Target, a Roadblock/LAMTOR2 domain-containing protein from Actinomycetes: MASDDDSELIAVMRALREQVVGVTDVAVATRDGLLIAADSGEEVDLDRLAALAAATLGLASGGGAAVDRGVPGQVTLEYSSGYLAVRPVGSTALMVVLGDRGMDLAGFRAHAQAAVEGLGTLLAAEKVHAHTDI

Starting binder, a nanobody of 118 residues: QVQLVESGGGLVQAGGSLRLSCAASGSVSSIRAMGWYRQAPGKERELVAAIYSLNGNIYYADSVKGRFTISRDNAKNTVYLQMNSLKPEDTAVYYCAAKLYNSKYNYWGQGTQVTVSS

A model of the two together, with the target as the first chain:
Amino acid sequence: MASDDDSELIAVMRALREQVVGVTDVAVATRDGLLIAADSGEEVDLDRLAALAAATLGLASGGGAAVDRGVPGQVTLEYSSGYLAVRPVGSTALMVVLGDRGMDLAGFRAHAQAAVEGLGTLLAAEKVHAHTDI
Amino acid sequence: QVQLVESGGGLVQAGGSLRLSCAASGSVSSIRAMGWYRQAPGKERELVAAIYSLNGNIYYADSVKGRFTISRDNAKNTVYLQMNSLKPEDTAVYYCAAKLYNSKYNYWGQGTQVTVSS
């Protein structure tokens, strides 16, 4: 069972999944590819997804530097049956999203920044106040 | 999987100091948080202090603020609890705990006894 902080993270991710047609799974992970929390189906290999997302964002960061275009805002991979999108969450984390073939990419663009900011705020506040458990 | 080994407990007079150590091994890169709990006889286990890997935040229970300091040596994967100005009510078994990413379980050390005499 997720901690109280993880429950709030999951609520932000669930809101994004519910707001954007075609988004099927949302996860937040460290930049090193370690899963923090997710709102996803049971069949998704979340550890592999987190690792893939971190590698993808790392490649995009190197690419932006190499071509002098700055830091990545978002990476979207289009597959024959859907999408994988990755966004930075502050400097230490990332959000990764899976969508089916009908994913509303414009809707995702409209709602993703609020989700990223919510996740970032929650992660920055993690365990800052009194707790009974780590 | 991680293993946690505590050391540094013992008997000390009120007003004294002790430093506890907790060495972690195994999947140490997957550690999300490490900390110290304590349990006195007849009482529930309580979180004393913790360090969180992602943001570096530190938590202290109100009863130990200003007297205890938690720190971490990342090169040794070891967390320390410096306990100063010890009081008889600090007497307890102190347990190191770790929480890993993608896990709902804490991993626990075997505990180390701290006894503060008046």

The site spans the target's strand residues Thr30, Ile36 and Thr92, the loop at Leu34 and Leu35, and helical Asp6, Asp47 and Leu123 to Ala125. It also includes the N-terminus and the tail from Glu126 to Ile134. Numbering is sequential along each chain and follows no antibody scheme, and all mutations are in the binder. Every structure and outcome is computed, with no experimental confirmation. The starting design has no reliable pose on the target.

## Step 1: position 33

Consider alanine 33 to tryptophan in CDR1, which is predicted to worsen binding. Neither version settles into a dependable pose, so contacts cannot explain the difference. The starting design is kept.

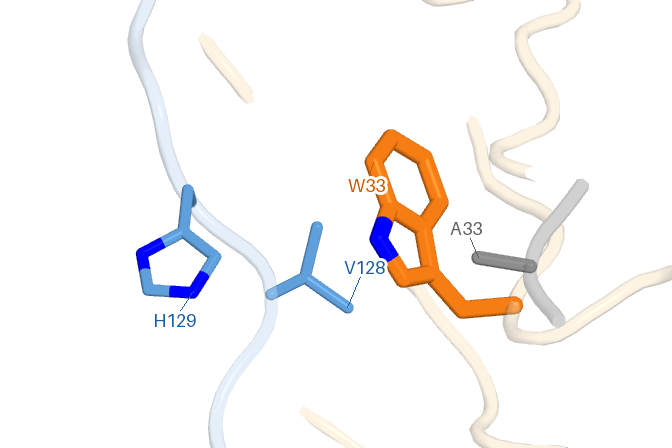
Alanine 33 to tryptophan near target Val128 and His129, with the old side chain gray, the new one orange and target residues blue. In every panel, a dashed line is a polar contact in that particular model; some don't hold up in repeat predictions, and the text doesn't count them.

## Step 2: position 52

With tyrosine 52 to valine in CDR2, predicted binding is far better than that of the starting design. A defined pose emerges, with Val52 resting against the target's Glu126 and Lys127. The smaller side chain probably lets CDR2 approach the tail more closely. The mutation is carried forward.

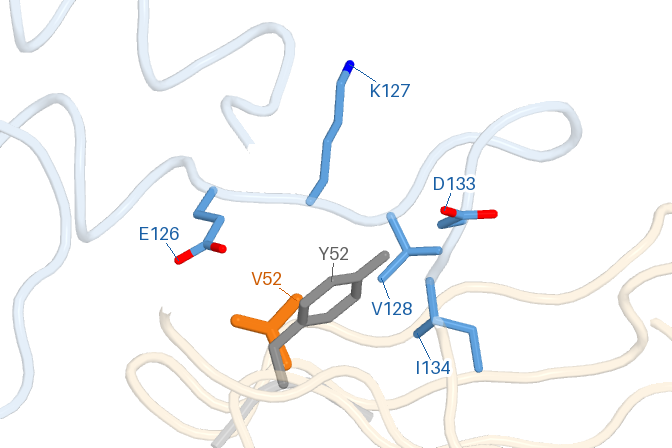
Tyrosine 52 to valine, with target Glu126, Lys127, Val128, Asp133 and Ile134.

## Step 3: position 57

For asparagine 57 to tyrosine in CDR2, modelled binding suffers greatly. Asn57 hydrogen-bonds to the target backbone at Ala124 and Glu126, whereas the variant has no reliable pose. A compact amide can both donate and accept hydrogen bonds, in a geometry that tyrosine is unlikely to reproduce. Asn57 stays.

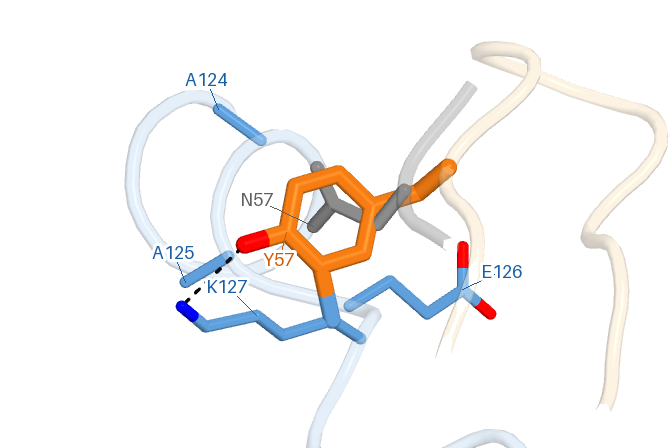
Asparagine 57 to tyrosine, with target Ala124 to Lys127.

## Step 4: position 101

The tyrosine 101 to valine variant, altered in CDR3, is predicted to engage the target far less strongly than the best design so far. Tyr101 covers the target's Thr30, Leu34 and Ile36, while valine reaches Leu35 and Ile36. Binder Arg32 gains packing against target Glu126, but the hydrogen bonds from binder Asn57 to target Ala124 and from binder Asn102 to target Asp47 disappear. This largely hydrophobic patch seems to need the broad ring, which is retained.

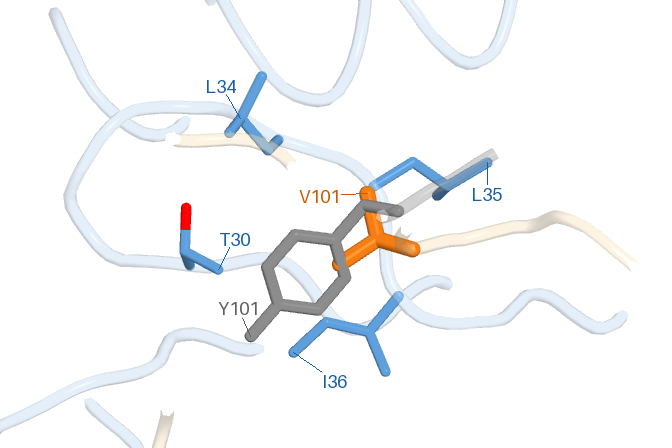
Tyrosine 101 to valine, with target Thr30, Leu34, Leu35 and Ile36.

## Step 5: position 59

With tyrosine 59 to threonine in CDR2, computed engagement strengthens. Tyrosine lies against the target's Ala130, whereas threonine packs on Val128 and hydrogen-bonds to its backbone. The binder's framework Leu47 now meets both residues, although binder Ala97 loses target Ile134. The short, hydroxyl-bearing side chain appears to let the tail lie closer. This becomes the best design so far.

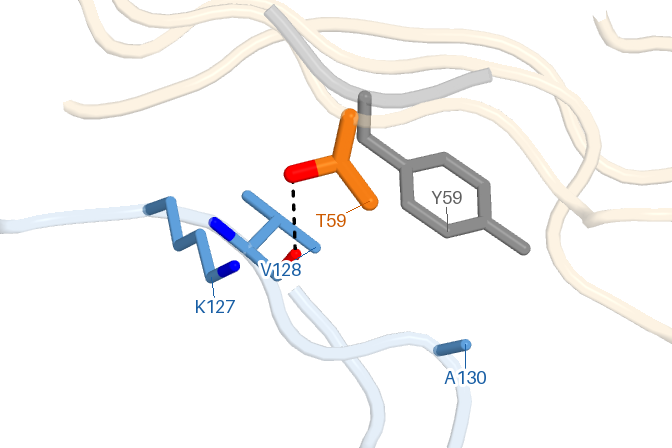
Tyrosine 59 to threonine, with target Lys127, Val128 and Ala130.

## Step 6: positions 50, 55 and 101

Introduced together, alanine 50 to leucine and asparagine 55 to phenylalanine in CDR2 and tyrosine 101 to glutamine in CDR3 are a large predicted setback. Beforehand, Ala50 touches target Val128, Asn55 hydrogen-bonds to the target backbone at Leu123, Ala124 and Glu126, and Tyr101 covers the hydrophobic patch. Afterwards no dependable pose remains. Phenylalanine cannot make those side-chain bonds, but the three effects are inseparable. None is kept.

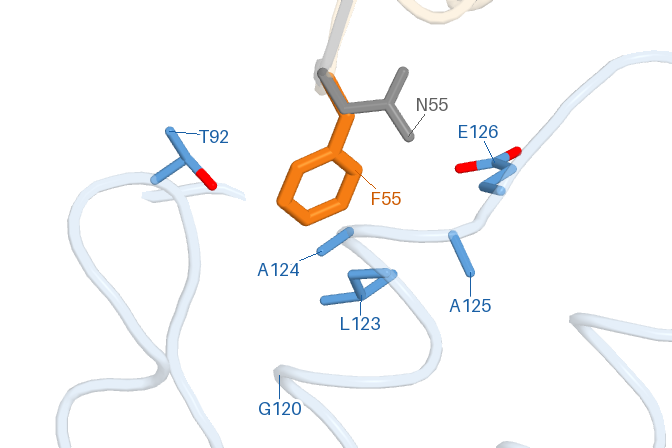
Asparagine 55 to phenylalanine, overlaid on the earlier pose, with target Thr92, Gly120 and Leu123 to Glu126.

## Step 7: position 99

Consider lysine 99 to arginine in CDR3, which leaves predicted binding about the same. Arginine preserves the positive charge and the contact with target Ile134, and adds packing and a backbone hydrogen bond at target Met1. These additions bring no clear benefit, and Lys99 stays.

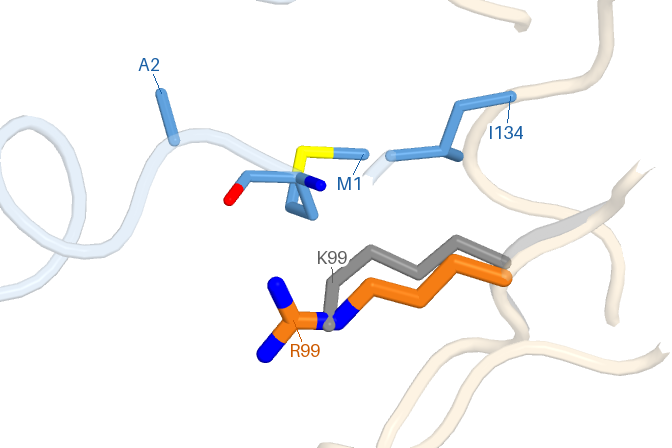
Lysine 99 to arginine, with target Met1, Ala2 and Ile134.

## Step 8: position 32

With arginine 32 to tyrosine in CDR1, predicted binding is far worse than that of the best design so far. Arginine forms salt bridges with the target's Asp6 and Glu126, while tyrosine only packs against and hydrogen-bonds to Glu126. Binder Leu47 and Val52 also lose contacts with the tail. The acidic pair probably needs a positive partner, and Arg32 is retained.

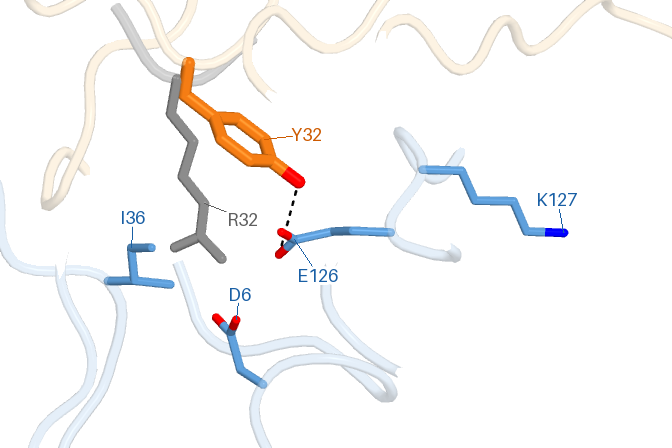
Arginine 32 to tyrosine, with target Asp6, Ile36, Glu126 and Lys127.

## Step 9: position 99

For lysine 99 to tyrosine in CDR3, modelled binding drops sharply. Lysine lies against target Ile134, but with tyrosine the pose becomes uncertain. Since arginine is tolerated, the position may need positive charge or a flexible chain. The mutation is discarded.

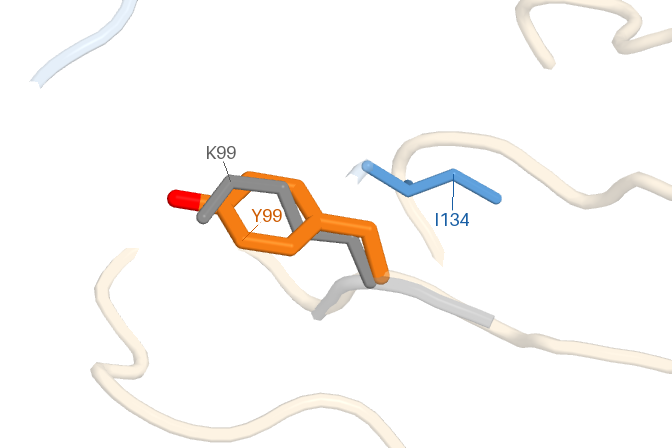
Lysine 99 to tyrosine, overlaid on the earlier pose, with target Ile134.

## Step 10: positions 30, 55 and 106

The variant combining serine 30 to tyrosine in CDR1, asparagine 55 to tryptophan in CDR2 and asparagine 106 to valine in CDR3 is expected to bind far less strongly. Originally, Ser30 grazes target Leu34, Asn55 bonds to the target backbone and Asn106 touches target Ile134. The variant cannot be placed reliably and is dropped. Loss of Asn55, shared with step 6, is a plausible but unproven cause.

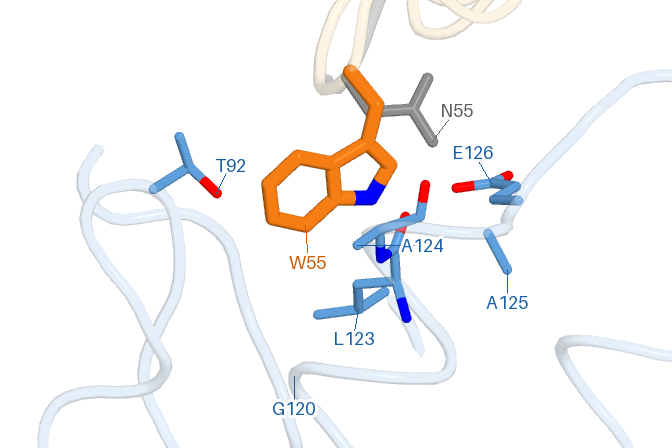
Asparagine 55 to tryptophan, overlaid on the earlier pose, with target Thr92, Gly120 and Leu123 to Glu126.

## Step 11: position 98

With alanine 98 to valine in CDR3, computed engagement is essentially unchanged. A faint contact with target Ile134 gives way to one with Met1, and binder Tyr37 loses its packing on Ile134. The position appears peripheral, and Ala98 stays.

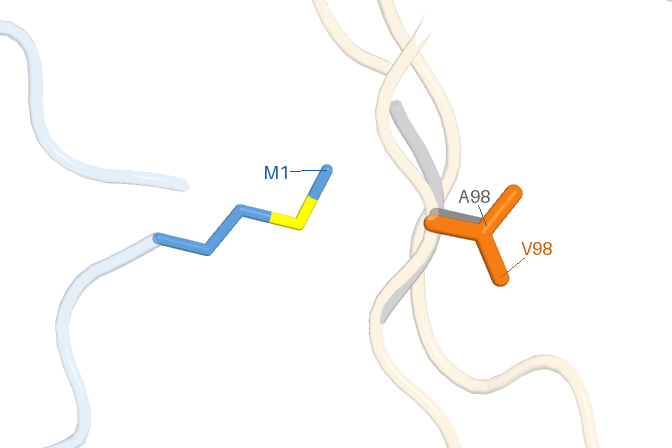
Alanine 98 to valine, with target Met1.

## Step 12: position 29

Introduced into CDR1, serine 29 to lysine is roughly neutral for predicted binding. Both residues merely brush target Leu34, so the added charge apparently finds no partner. Ser29 is kept.

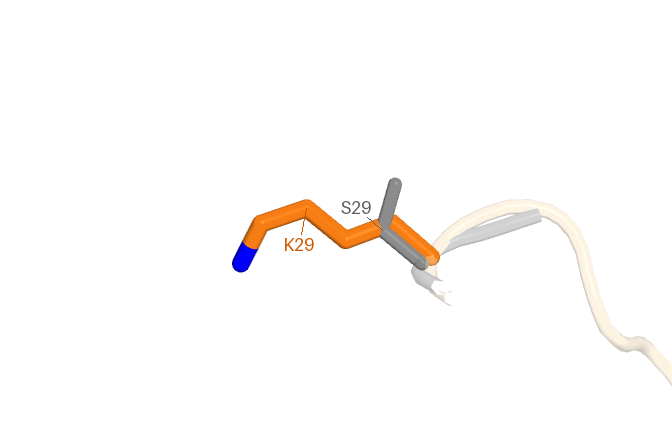
Serine 29 to lysine, with no target residue close enough to draw.

## Step 13: position 33

Consider alanine 33 to isoleucine in CDR1, which is predicted to weaken binding. Alanine lightly touches the target's Val128 and Ile134, whereas isoleucine packs against Met1 and Val128. Firmer contact does not explain a loss, but tryptophan also fares worse here, suggesting limited room. Ala33 remains.

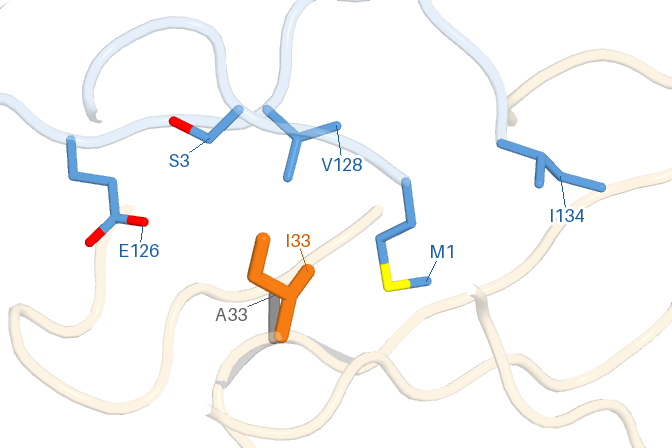
Alanine 33 to isoleucine, with target Met1, Ser3, Glu126, Val128 and Ile134.

## Step 14: positions 30, 99 and 106

With serine 30 to arginine in CDR1, plus lysine 99 to arginine and asparagine 106 to aspartate in CDR3, predicted binding is better than that of the best design so far. Arg30 packs on target Leu34, which serine only grazes. Positions 99 and 106 shift from target Ile134 to Met1, where Arg99 packs and Asp106 accepts a backbone hydrogen bond. Binder Leu54 also gains target Thr30. Arg99 alone is neutral in step 7, so the gain probably involves the other mutations or their combination. All three are carried forward.

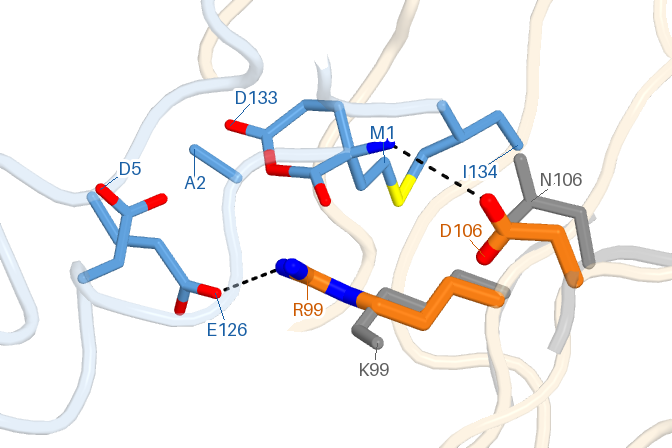
Lysine 99 to arginine and asparagine 106 to aspartate, with target Met1, Ala2, Asp5, Glu126, Asp133 and Ile134.

## Step 15: positions 32, 35 and 54

For arginine 32 to tyrosine and glycine 35 to methionine in CDR1, with leucine 54 to asparagine in CDR2, modelled binding suffers greatly. Beforehand, Arg32 makes its salt bridges, Gly35 has no stable contact, and Leu54 nestles against the target's Thr30, Thr92 and Leu123. The variant has no dependable pose and is discarded. Tyr32 is costly alone in step 8, but the other contributions are unknown.

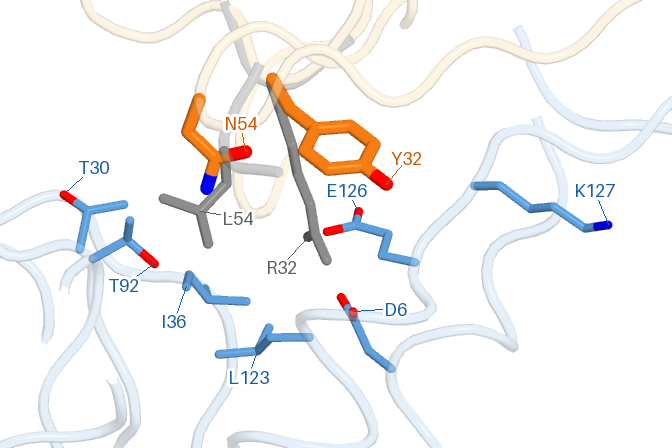
Arginine 32 to tyrosine and leucine 54 to asparagine, overlaid on the earlier pose, with target Asp6, Thr30, Thr92, Leu123 and Glu126.

## Step 16: position 29

The serine 29 to asparagine variant is predicted to bind about as strongly as the best design so far. Like serine and lysine, asparagine only skims target Leu34, consistent with this part of CDR1 lying at the rim. Ser29 stays.

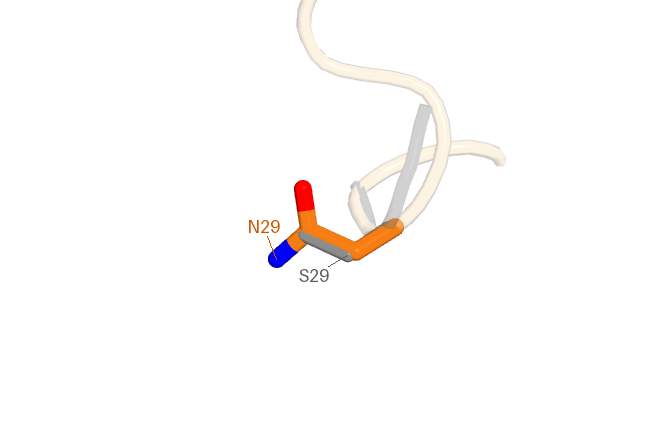
Serine 29 to asparagine, with no target residue close enough to draw.

## Step 17: position 106

With aspartate 106 to phenylalanine in CDR3, computed engagement weakens. The backbone hydrogen bond to target Met1 is replaced by packing on Ile134, and binder Arg99 gains a salt bridge with target Asp6. These contacts apparently fail to compensate, suggesting that a small polar residue suits the position better. Asp106 is kept.

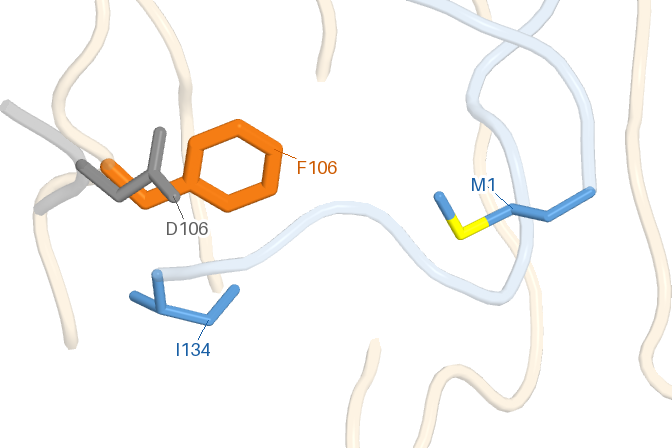
Aspartate 106 to phenylalanine, with target Met1 and Ile134.

## What the predictions favor

The best design overall comes from step 14 and carries Arg30, Val52, Thr59, Arg99 and Asp106. It has a confidently modelled interface and far better predicted binding than the start.

Final sequence: QVQLVESGGGLVQAGGSLRLSCAASGSVSRIRAMGWYRQAPGKERELVAAIVSLNGNITYADSVKGRFTISRDNAKNTVYLQMNSLKPEDTAVYYCAARLYNSKYDYWGQGTQVTVSS

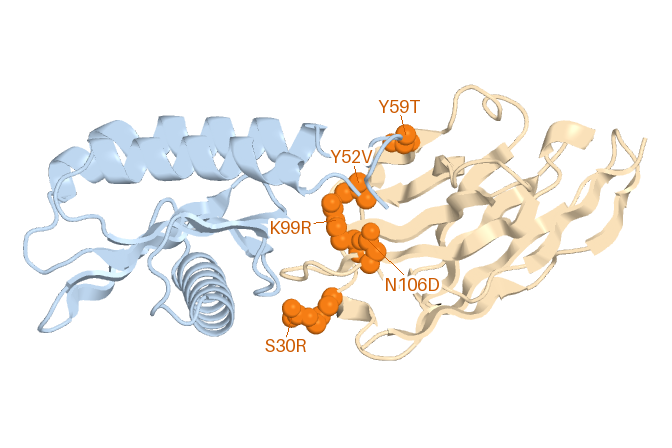
The final complex, with the target pale blue, the binder pale orange and side chains that differ from the start as orange spheres.

The predictions favor compact CDR2 side chains along the target's last helix and tail: valine at 52 for close packing, and asparagine at 57 and threonine at 59 for backbone hydrogen bonds. Binder Asn55 and Leu54 also appear well suited, although neither is tested alone. The target's Asp6 and Glu126 call for a positive charge at binder position 32, and its Thr30, Leu34 and Ile36 patch for a broad ring at 101. Near target Met1, the models prefer a long basic residue at 99 and aspartate over phenylalanine at 106.

Binder positions 29 and 98 tolerate the changes tried. The predictions argue against tyrosine at 32, 52, 57, 59 or 99, added bulk at 33, and shrinking Tyr101.